Minibinder mutations against the glutamate mutase sigma subunit

The site on the Porphyromonas glutamate mutase sigma subunit posed a mixed chemical problem: a binder had to accommodate hydrophobic side chains, nearby charges of both signs and the polar backbone of adjoining loops. All structures and outcomes here were computed, and none was checked by experiment.

Target: MESKKTTTGKASDITIVIGVIGADAHAVGNKIIDYALNDAGYHVINLGVMVSQEQYIEAAIETNADAILVSSMYGQGEIDCQGLRDKCNEAGLKGIPLFAGGNLVVGKQKFEDVLERFKKMGFDYVYPPGTPIETTIADIDKTFGIKR

Starting 94-residue binder: QDRILKFYRKVLKDIRDIIKELEELANNDEEDDDVKTLLSAFRYLERKFEKIIDSGEISEEDEDFAKEIKQDIEEMKEVIKDLKKKIKKEKKDQ

Backbone model:
Amino acid sequence: MESKKTTTGKASDITIVIGVIGADAHAVGNKIIDYALNDAGYHVINLGVMVSQEQYIEAAIETNADAILVSSMYGQGEIDCQGLRDKCNEAGLKGIPLFAGGNLVVGKQKFEDVLERFKKMGFDYVYPPGTPIETTIADIDKTFGIKR
Amino acid sequence: QDRILKFYRKVLKDIRDIIKELEELANNDEEDDDVKTLLSAFRYLERKFEKIIDSGEISEEDEDFAKEIKQDIEEMKEVIKDLKKKIKKEKKDQ
């Protein structure tokens, strides 16, 4: 995988588009992620809730974003995320790191199975429910070569 | 500075109250994934606010965020009501 600019060493040079995909209206977790990423020094573009795939892509193009982080609640994430990698590729965002977290699937499922399906869809990082935000930040740091 | 720290302690109390409610939902033998996700997020807030209060160093960004979260805590009460209904329905269907 080719990531965009991994040699800067500064979080402030990295732009991340975030939001809650689909019809999910619960904003508080998204605001906490926004705050945590800003506190880590990243430049965050927060699209809010009920974000469409097209909105993530348009924002990423407009801002020259380095990554997209998708959040979901109520188990709708897998349905809403179908095709996002293909649309990114078609829009000129080939290889943009895609992160997914929150409550991605309905019902109790083995996370290994969820991870496999999301990886097949083209997501680079997929998190089980309850993953600490610090884990996600560490993965972003590693992806872009940020030293703390 | 004393007024700002008092405000932060007030917000921290609200965060802890939300965590307590989410923990109660989790302890009702439901490993609800929405509850897990929210609990993790609010525990991050708790750690962060404790750190800010302990350090006494409050940035403009920290203050703006604390004001925003204070307003959103009332929305969180509605989210918790919805989660309680969801879990109650799942118990009846089992």

Each candidate was made from the best design so far, the incumbent, and compared with it. All mutations were in the binder.

1. Asp32 to Lys came with Phe65 to Leu. Asp32, in a loop, grazed the target's Lys108, while Phe65 on helix 3 packed against the target's Tyr35. The predicted outcome for target engagement was a loss. Neither new residue held a steady contact. Losing the aromatic packing may have mattered, but the mutations were not tested separately.

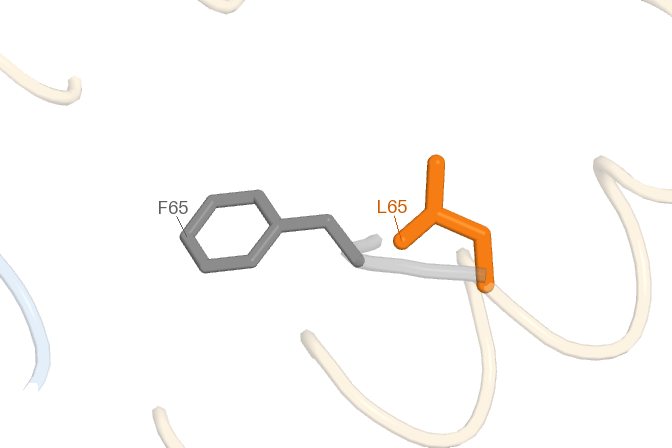
Phe65 to Leu, with the old binder overlaid on the new pose; old side chains are gray, new ones orange and target residues blue, though none is close enough to appear here. These views use one predicted model apiece and draw its polar contacts as dashes; the text counts only contacts that most of the models share.

2. Asp32 to Ala was paired with Asp62 to Thr. Asp32 skimmed the target's Lys108; Asp62, on helix 3, hydrogen-bonded to the target's Tyr35 near its like-charged Asp39. This variant was expected to bind on par with the incumbent. Ala32 made no steady contact and Thr62 kept the hydrogen bond, so neither acid appeared essential.

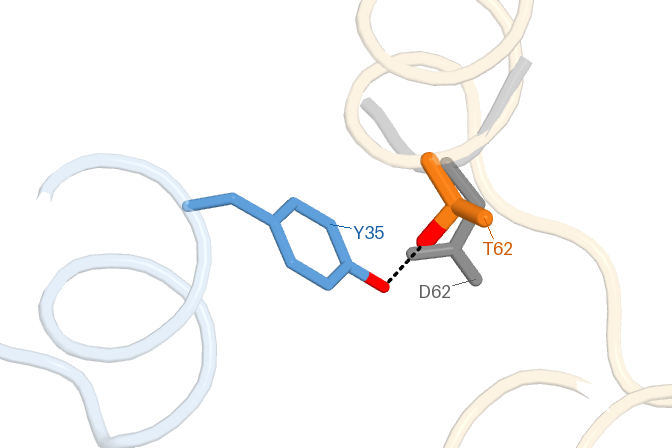
Asp62 to Thr beside the target's Tyr35.

3. Glu68 to Met replaced a helix 3 residue that packed and formed a salt bridge with the target's Lys31. The modelled complex showed essentially unchanged binding. Methionine only brushed the target's Tyr35, suggesting that this salt bridge had contributed little.

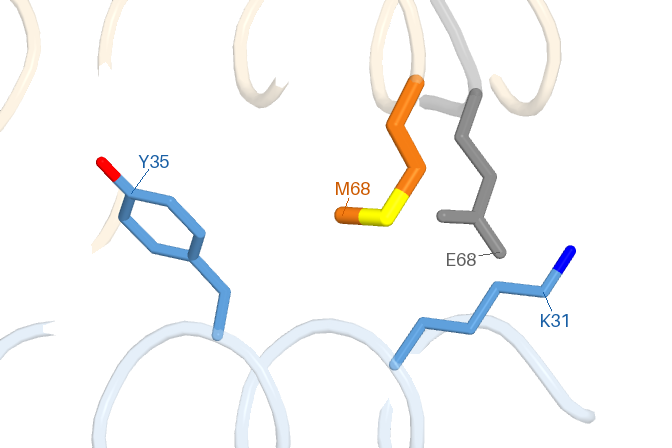
Glu68 to Met with the target's Lys31 and Tyr35.

4. Asp34 to Leu and Ala41 to Asn both changed helix 2. Asp34 lay against the target's Met73, Tyr74 and Asn103, hydrogen-bonding to Asn103 and the Tyr74 backbone; Ala41 touched the target's Ile32. The pair was predicted to weaken binding. Leu34 retained only Met73, and Asn41 put a polar amide against Ile32. Either change could have been responsible.

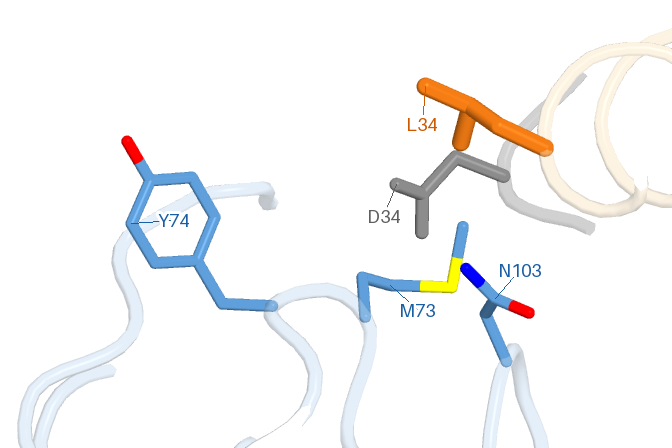
Asp34 to Leu with the target's Met73, Tyr74 and Asn103.

5. Arg47 to Ala altered a helix 2 residue salt-bridged to the target's Glu134. It was notable for impairing predicted binding. Alanine made no steady contact, so the lost charge pairing was the likely cause.

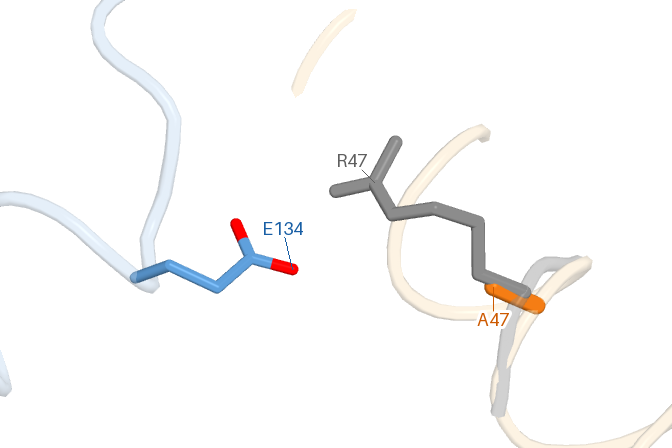
Arg47 to Ala near the target's Glu134.

6. Leu45 to Asp changed a helix 2 residue resting on the target's Ile32. The computed outcome was a large loss, and the binder could no longer be placed with confidence. Burying a carboxylate against isoleucine would presumably have stripped away its water with no compensating partner.

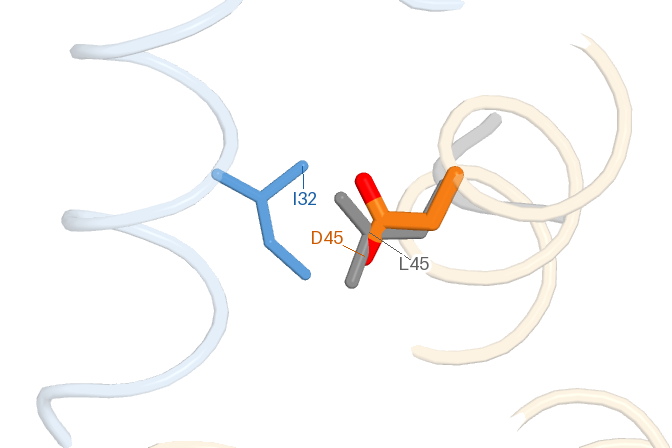
Leu45 to Asp near the target's Ile32.

7. Asp72 to Val replaced a helix 3 residue that packed against the target's Val28 and Lys31 and paired with the lysine's charge. The variant was expected to bind more strongly and became the incumbent. Valine kept the packing and added the target's Ile32, while the binder's Glu75 took over the salt bridge. A small hydrocarbon probably suited this largely nonpolar spot better.

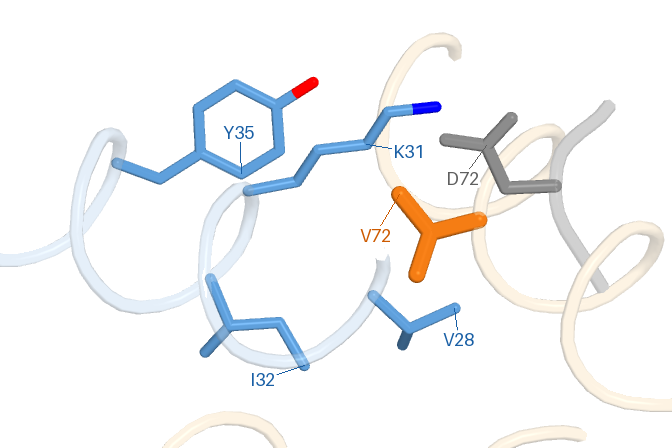
Asp72 to Val among the target's Val28, Lys31, Ile32 and Tyr35.

8. Glu68 to Gln changed a residue that now had no steady target contact. Following the mutation, predicted binding stayed about the same. Glutamine found no partner either, consistent with a dispensable charge.

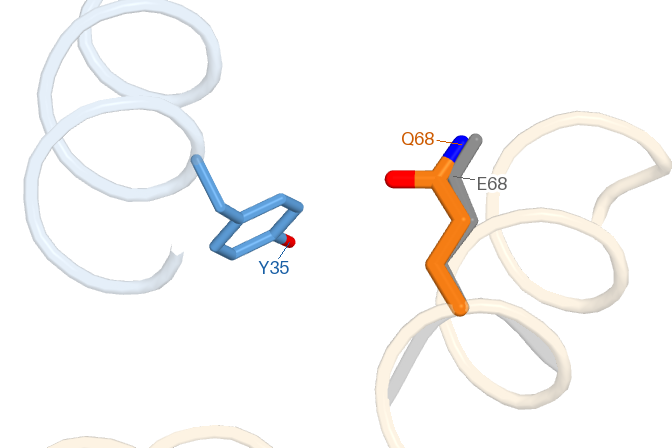
Glu68 to Gln near the target's Tyr35.

9. Tyr44 to Leu accompanied Glu68 to Asp. Tyr44, on helix 2, packed against the target's Ala36, Ile133 and Glu134; Glu68 had no lasting contact. The combination was predicted to weaken binding greatly. Leu44 no longer reached Ala36, and Asp68 remained unengaged. Given the earlier tolerance at position 68, losing the ring was the likelier cause, though it was not isolated.

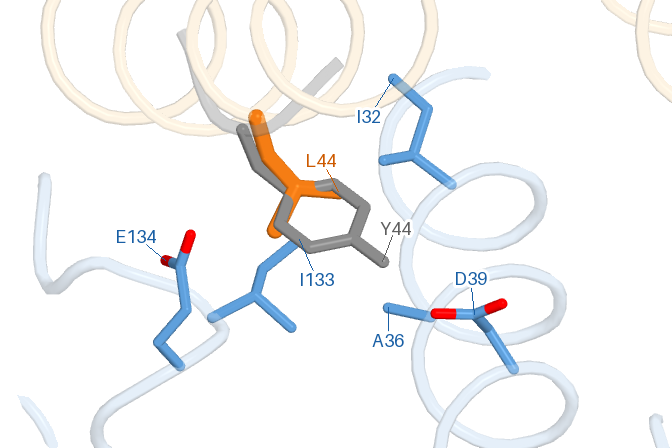
Tyr44 to Leu with the target's Ile32, Ala36, Asp39, Ile133 and Glu134.

10. Glu75 to Trp replaced the helix 3 residue now salt-bridged to the target's Lys31. It was of interest for reducing predicted binding. Tryptophan packed against the target's Ala27 and Lys31, which apparently did not compensate for leaving the lysine without its acidic partner.

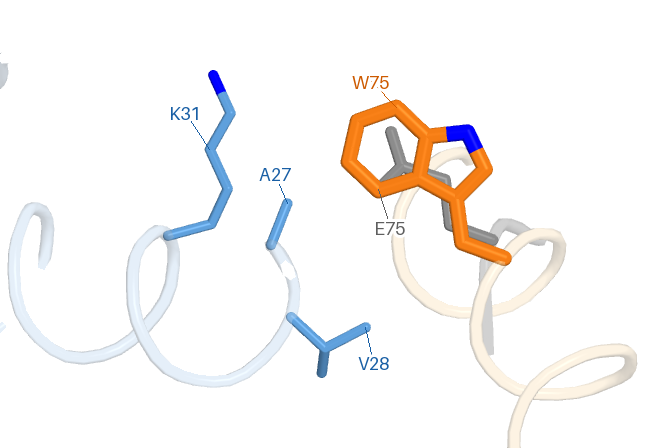
Tyr-free view of Glu75 to Trp with the target's Ala27, Val28 and Lys31.

11. Tyr44 to Trp changed the ring lying against the target's Ala36, Ile133 and Glu134. The predicted outcome was an improvement, and this candidate became the incumbent. Tryptophan kept those contacts and extended to the target's Tyr35 and Asp39. Its broader ring probably covered the surface between the target's helices more fully.

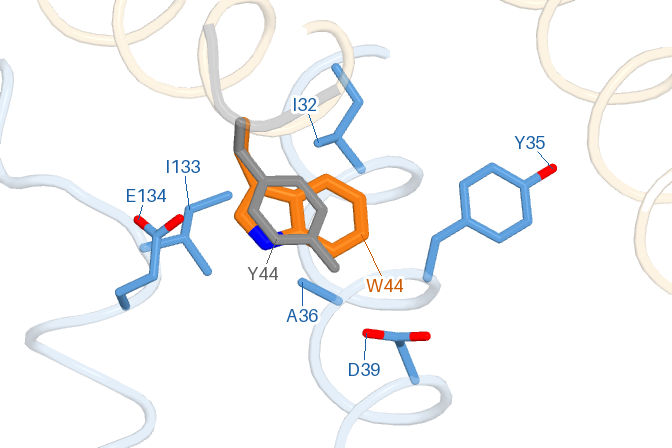
Tyr44 to Trp with the target's Ile32, Tyr35, Ala36, Asp39, Ile133 and Glu134.

12. Glu68 to Gly removed a side chain that, in the new incumbent, packed and hydrogen-bonded with the target's Tyr35. The variant was expected to bind about as well. Glycine scarcely reached Tyr35, again suggesting that contacts from this position counted for little.

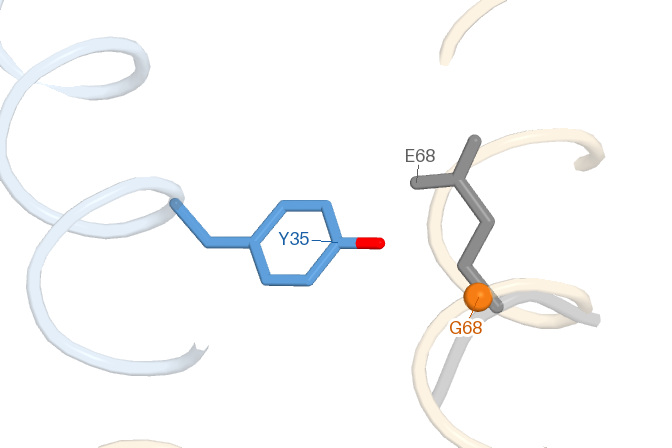
Glu68 to Gly beside the target's Tyr35.

13. Val72 to His changed a residue then packed against the target's Lys31. The modelled complex showed severely impaired binding. Histidine touched the target's Val28 and Lys31, and the lysine's salt bridge shifted from the binder's Glu75 to Glu68. The bulkier, polar ring probably fitted poorly where valine had sat.

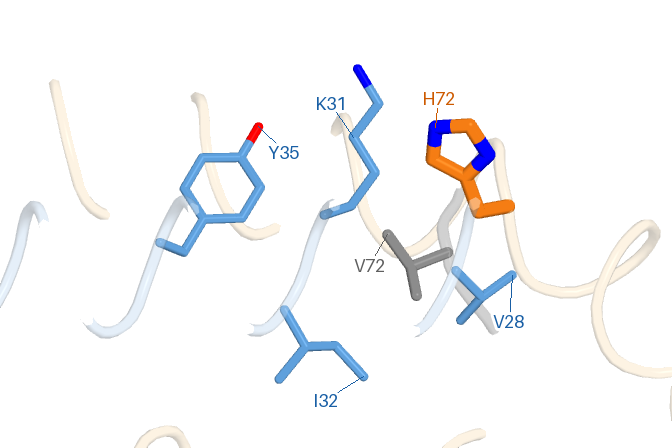
Val72 to His among the target's Val28, Lys31, Ile32 and Tyr35.

14. Leu38 to Tyr came with Ala41 to Leu, both on helix 2. Leu38 touched the target's Met73, and Ala41 its Ile32. Together they were predicted to strengthen binding, and both were carried forward. Tyr38 added the target's Val28, and Leu41 its Gly29. The binder's Thr37 and Ser40 gained hydrogen bonds to the target's Gly130 backbone, although Asp34 lost some contacts. Fuller packing plausibly helped, but neither mutation could be credited alone.

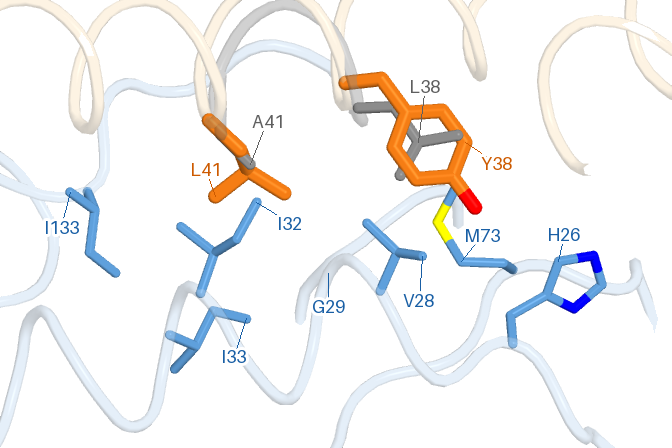
Leu38 to Tyr and Ala41 to Leu with the target's His26, Val28, Gly29, Ile32, Ile33, Met73 and Ile133.

15. Asp34 to Glu lengthened a side chain that touched the target's Met73 and hydrogen-bonded to its Asn103. It was informative in leaving predicted binding about level. Glutamate kept only the Met73 contact, so the hydrogen bond seemed dispensable in this design.

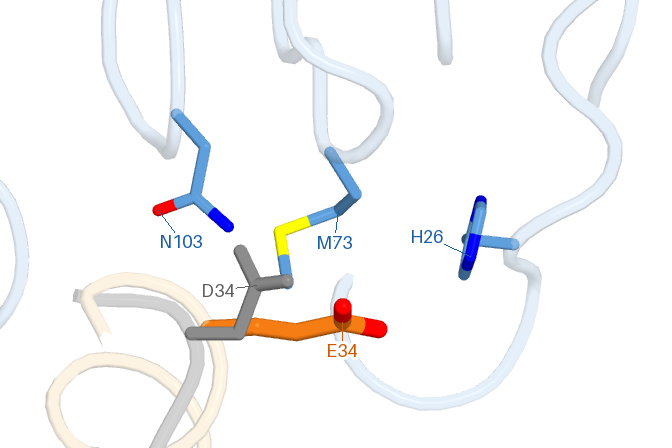
Asp34 to Glu with the target's His26, Met73 and Asn103.

16. Met76 to Gln changed a helix 3 residue that just grazed the target's Val28. The computed outcome was no real change. Glutamine made equally faint contact, probably too little for polarity to matter.

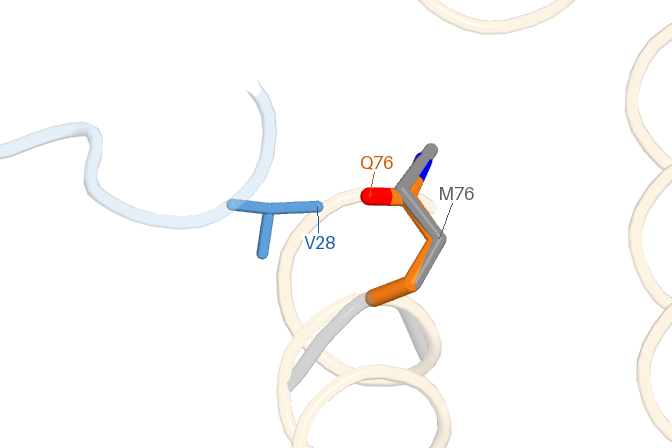
Met76 to Gln near the target's Val28.

17. Lys48 to Tyr replaced a helix 2 residue packed against and salt-bridged to the target's Asp39. The variant was expected to match the incumbent in binding. Tyrosine kept the packing while the binder's Lys51 picked up the salt bridge, which may have offset the lost charge.

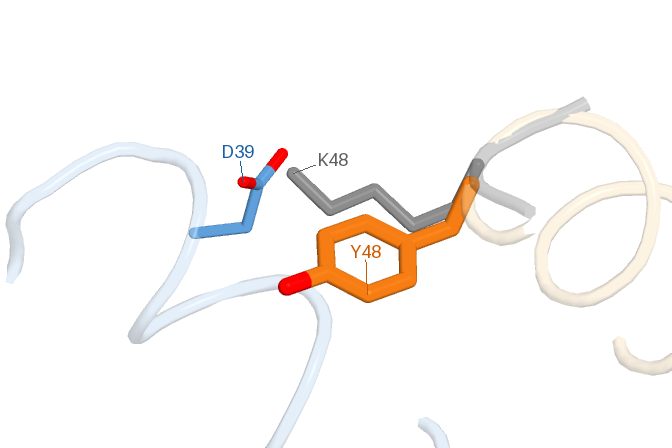
Lys48 to Tyr beside the target's Asp39.

18. Tyr38 to Lys replaced the ring resting on the target's Val28 and Met73. Following the mutation, the complex showed weaker predicted binding. Lysine only skimmed Met73, and the binder's Asp34 lost its hydrogen bond to the target's Asn103. A flexible, charged side chain was presumably a poor cover for this hydrophobic patch.

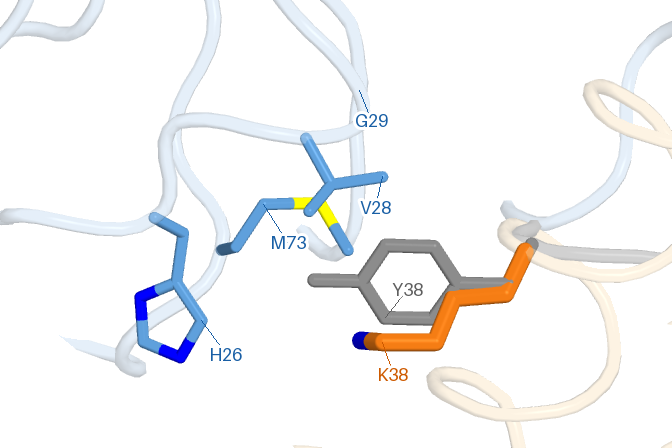
Tyr38 to Lys with the target's His26, Val28, Gly29 and Met73.

The best design was candidate 14, which carried Leu38 to Tyr, Ala41 to Leu, Tyr44 to Trp and Asp72 to Val. Its interface was modelled with confidence, and it was predicted to bind far better than the starting design.

Final binder: QDRILKFYRKVLKDIRDIIKELEELANNDEEDDDVKTYLSLFRWLERKFEKIIDSGEISEEDEDFAKEIKQVIEEMKEVIKDLKKKIKKEKKDQ

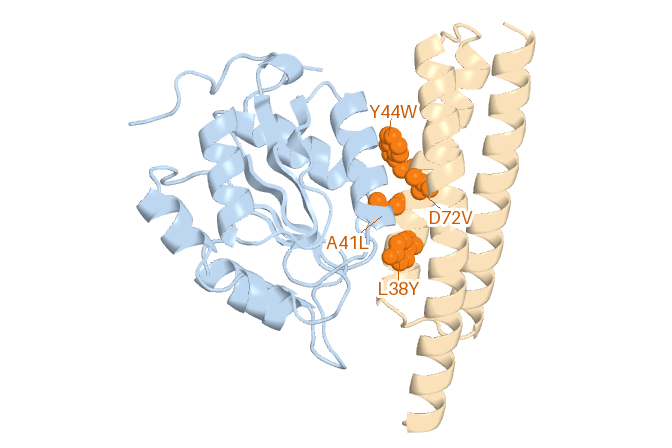
The final complex, with the target pale blue, the binder pale orange and side chains that differ from the start as orange spheres.

The predictions favored hydrophobic cover over the target's Val28, Ile32 and Met73, supplied by the binder's Tyr38, Leu41, Phe42, Leu45 and compact Val72. They favored a large aromatic at binder position 44, spanning the target's Tyr35, Ala36 and Ile133, and more tentatively Phe65 against Tyr35. Around this core, they favored the binder's Arg47 opposite the target's Glu134 and its Glu75 opposite Lys31. The binder's Thr37 and Ser40 hydrogen-bonded to the target's loop backbone but were never varied, while positions 32, 48, 62, 68 and 76 tolerated the changes made in at least one candidate. The predictions argued against an acid at binder position 45, a bulky polar ring at 72, lysine at 38, removing the charges at 47 or 75, and probably shrinking the aromatic at 44.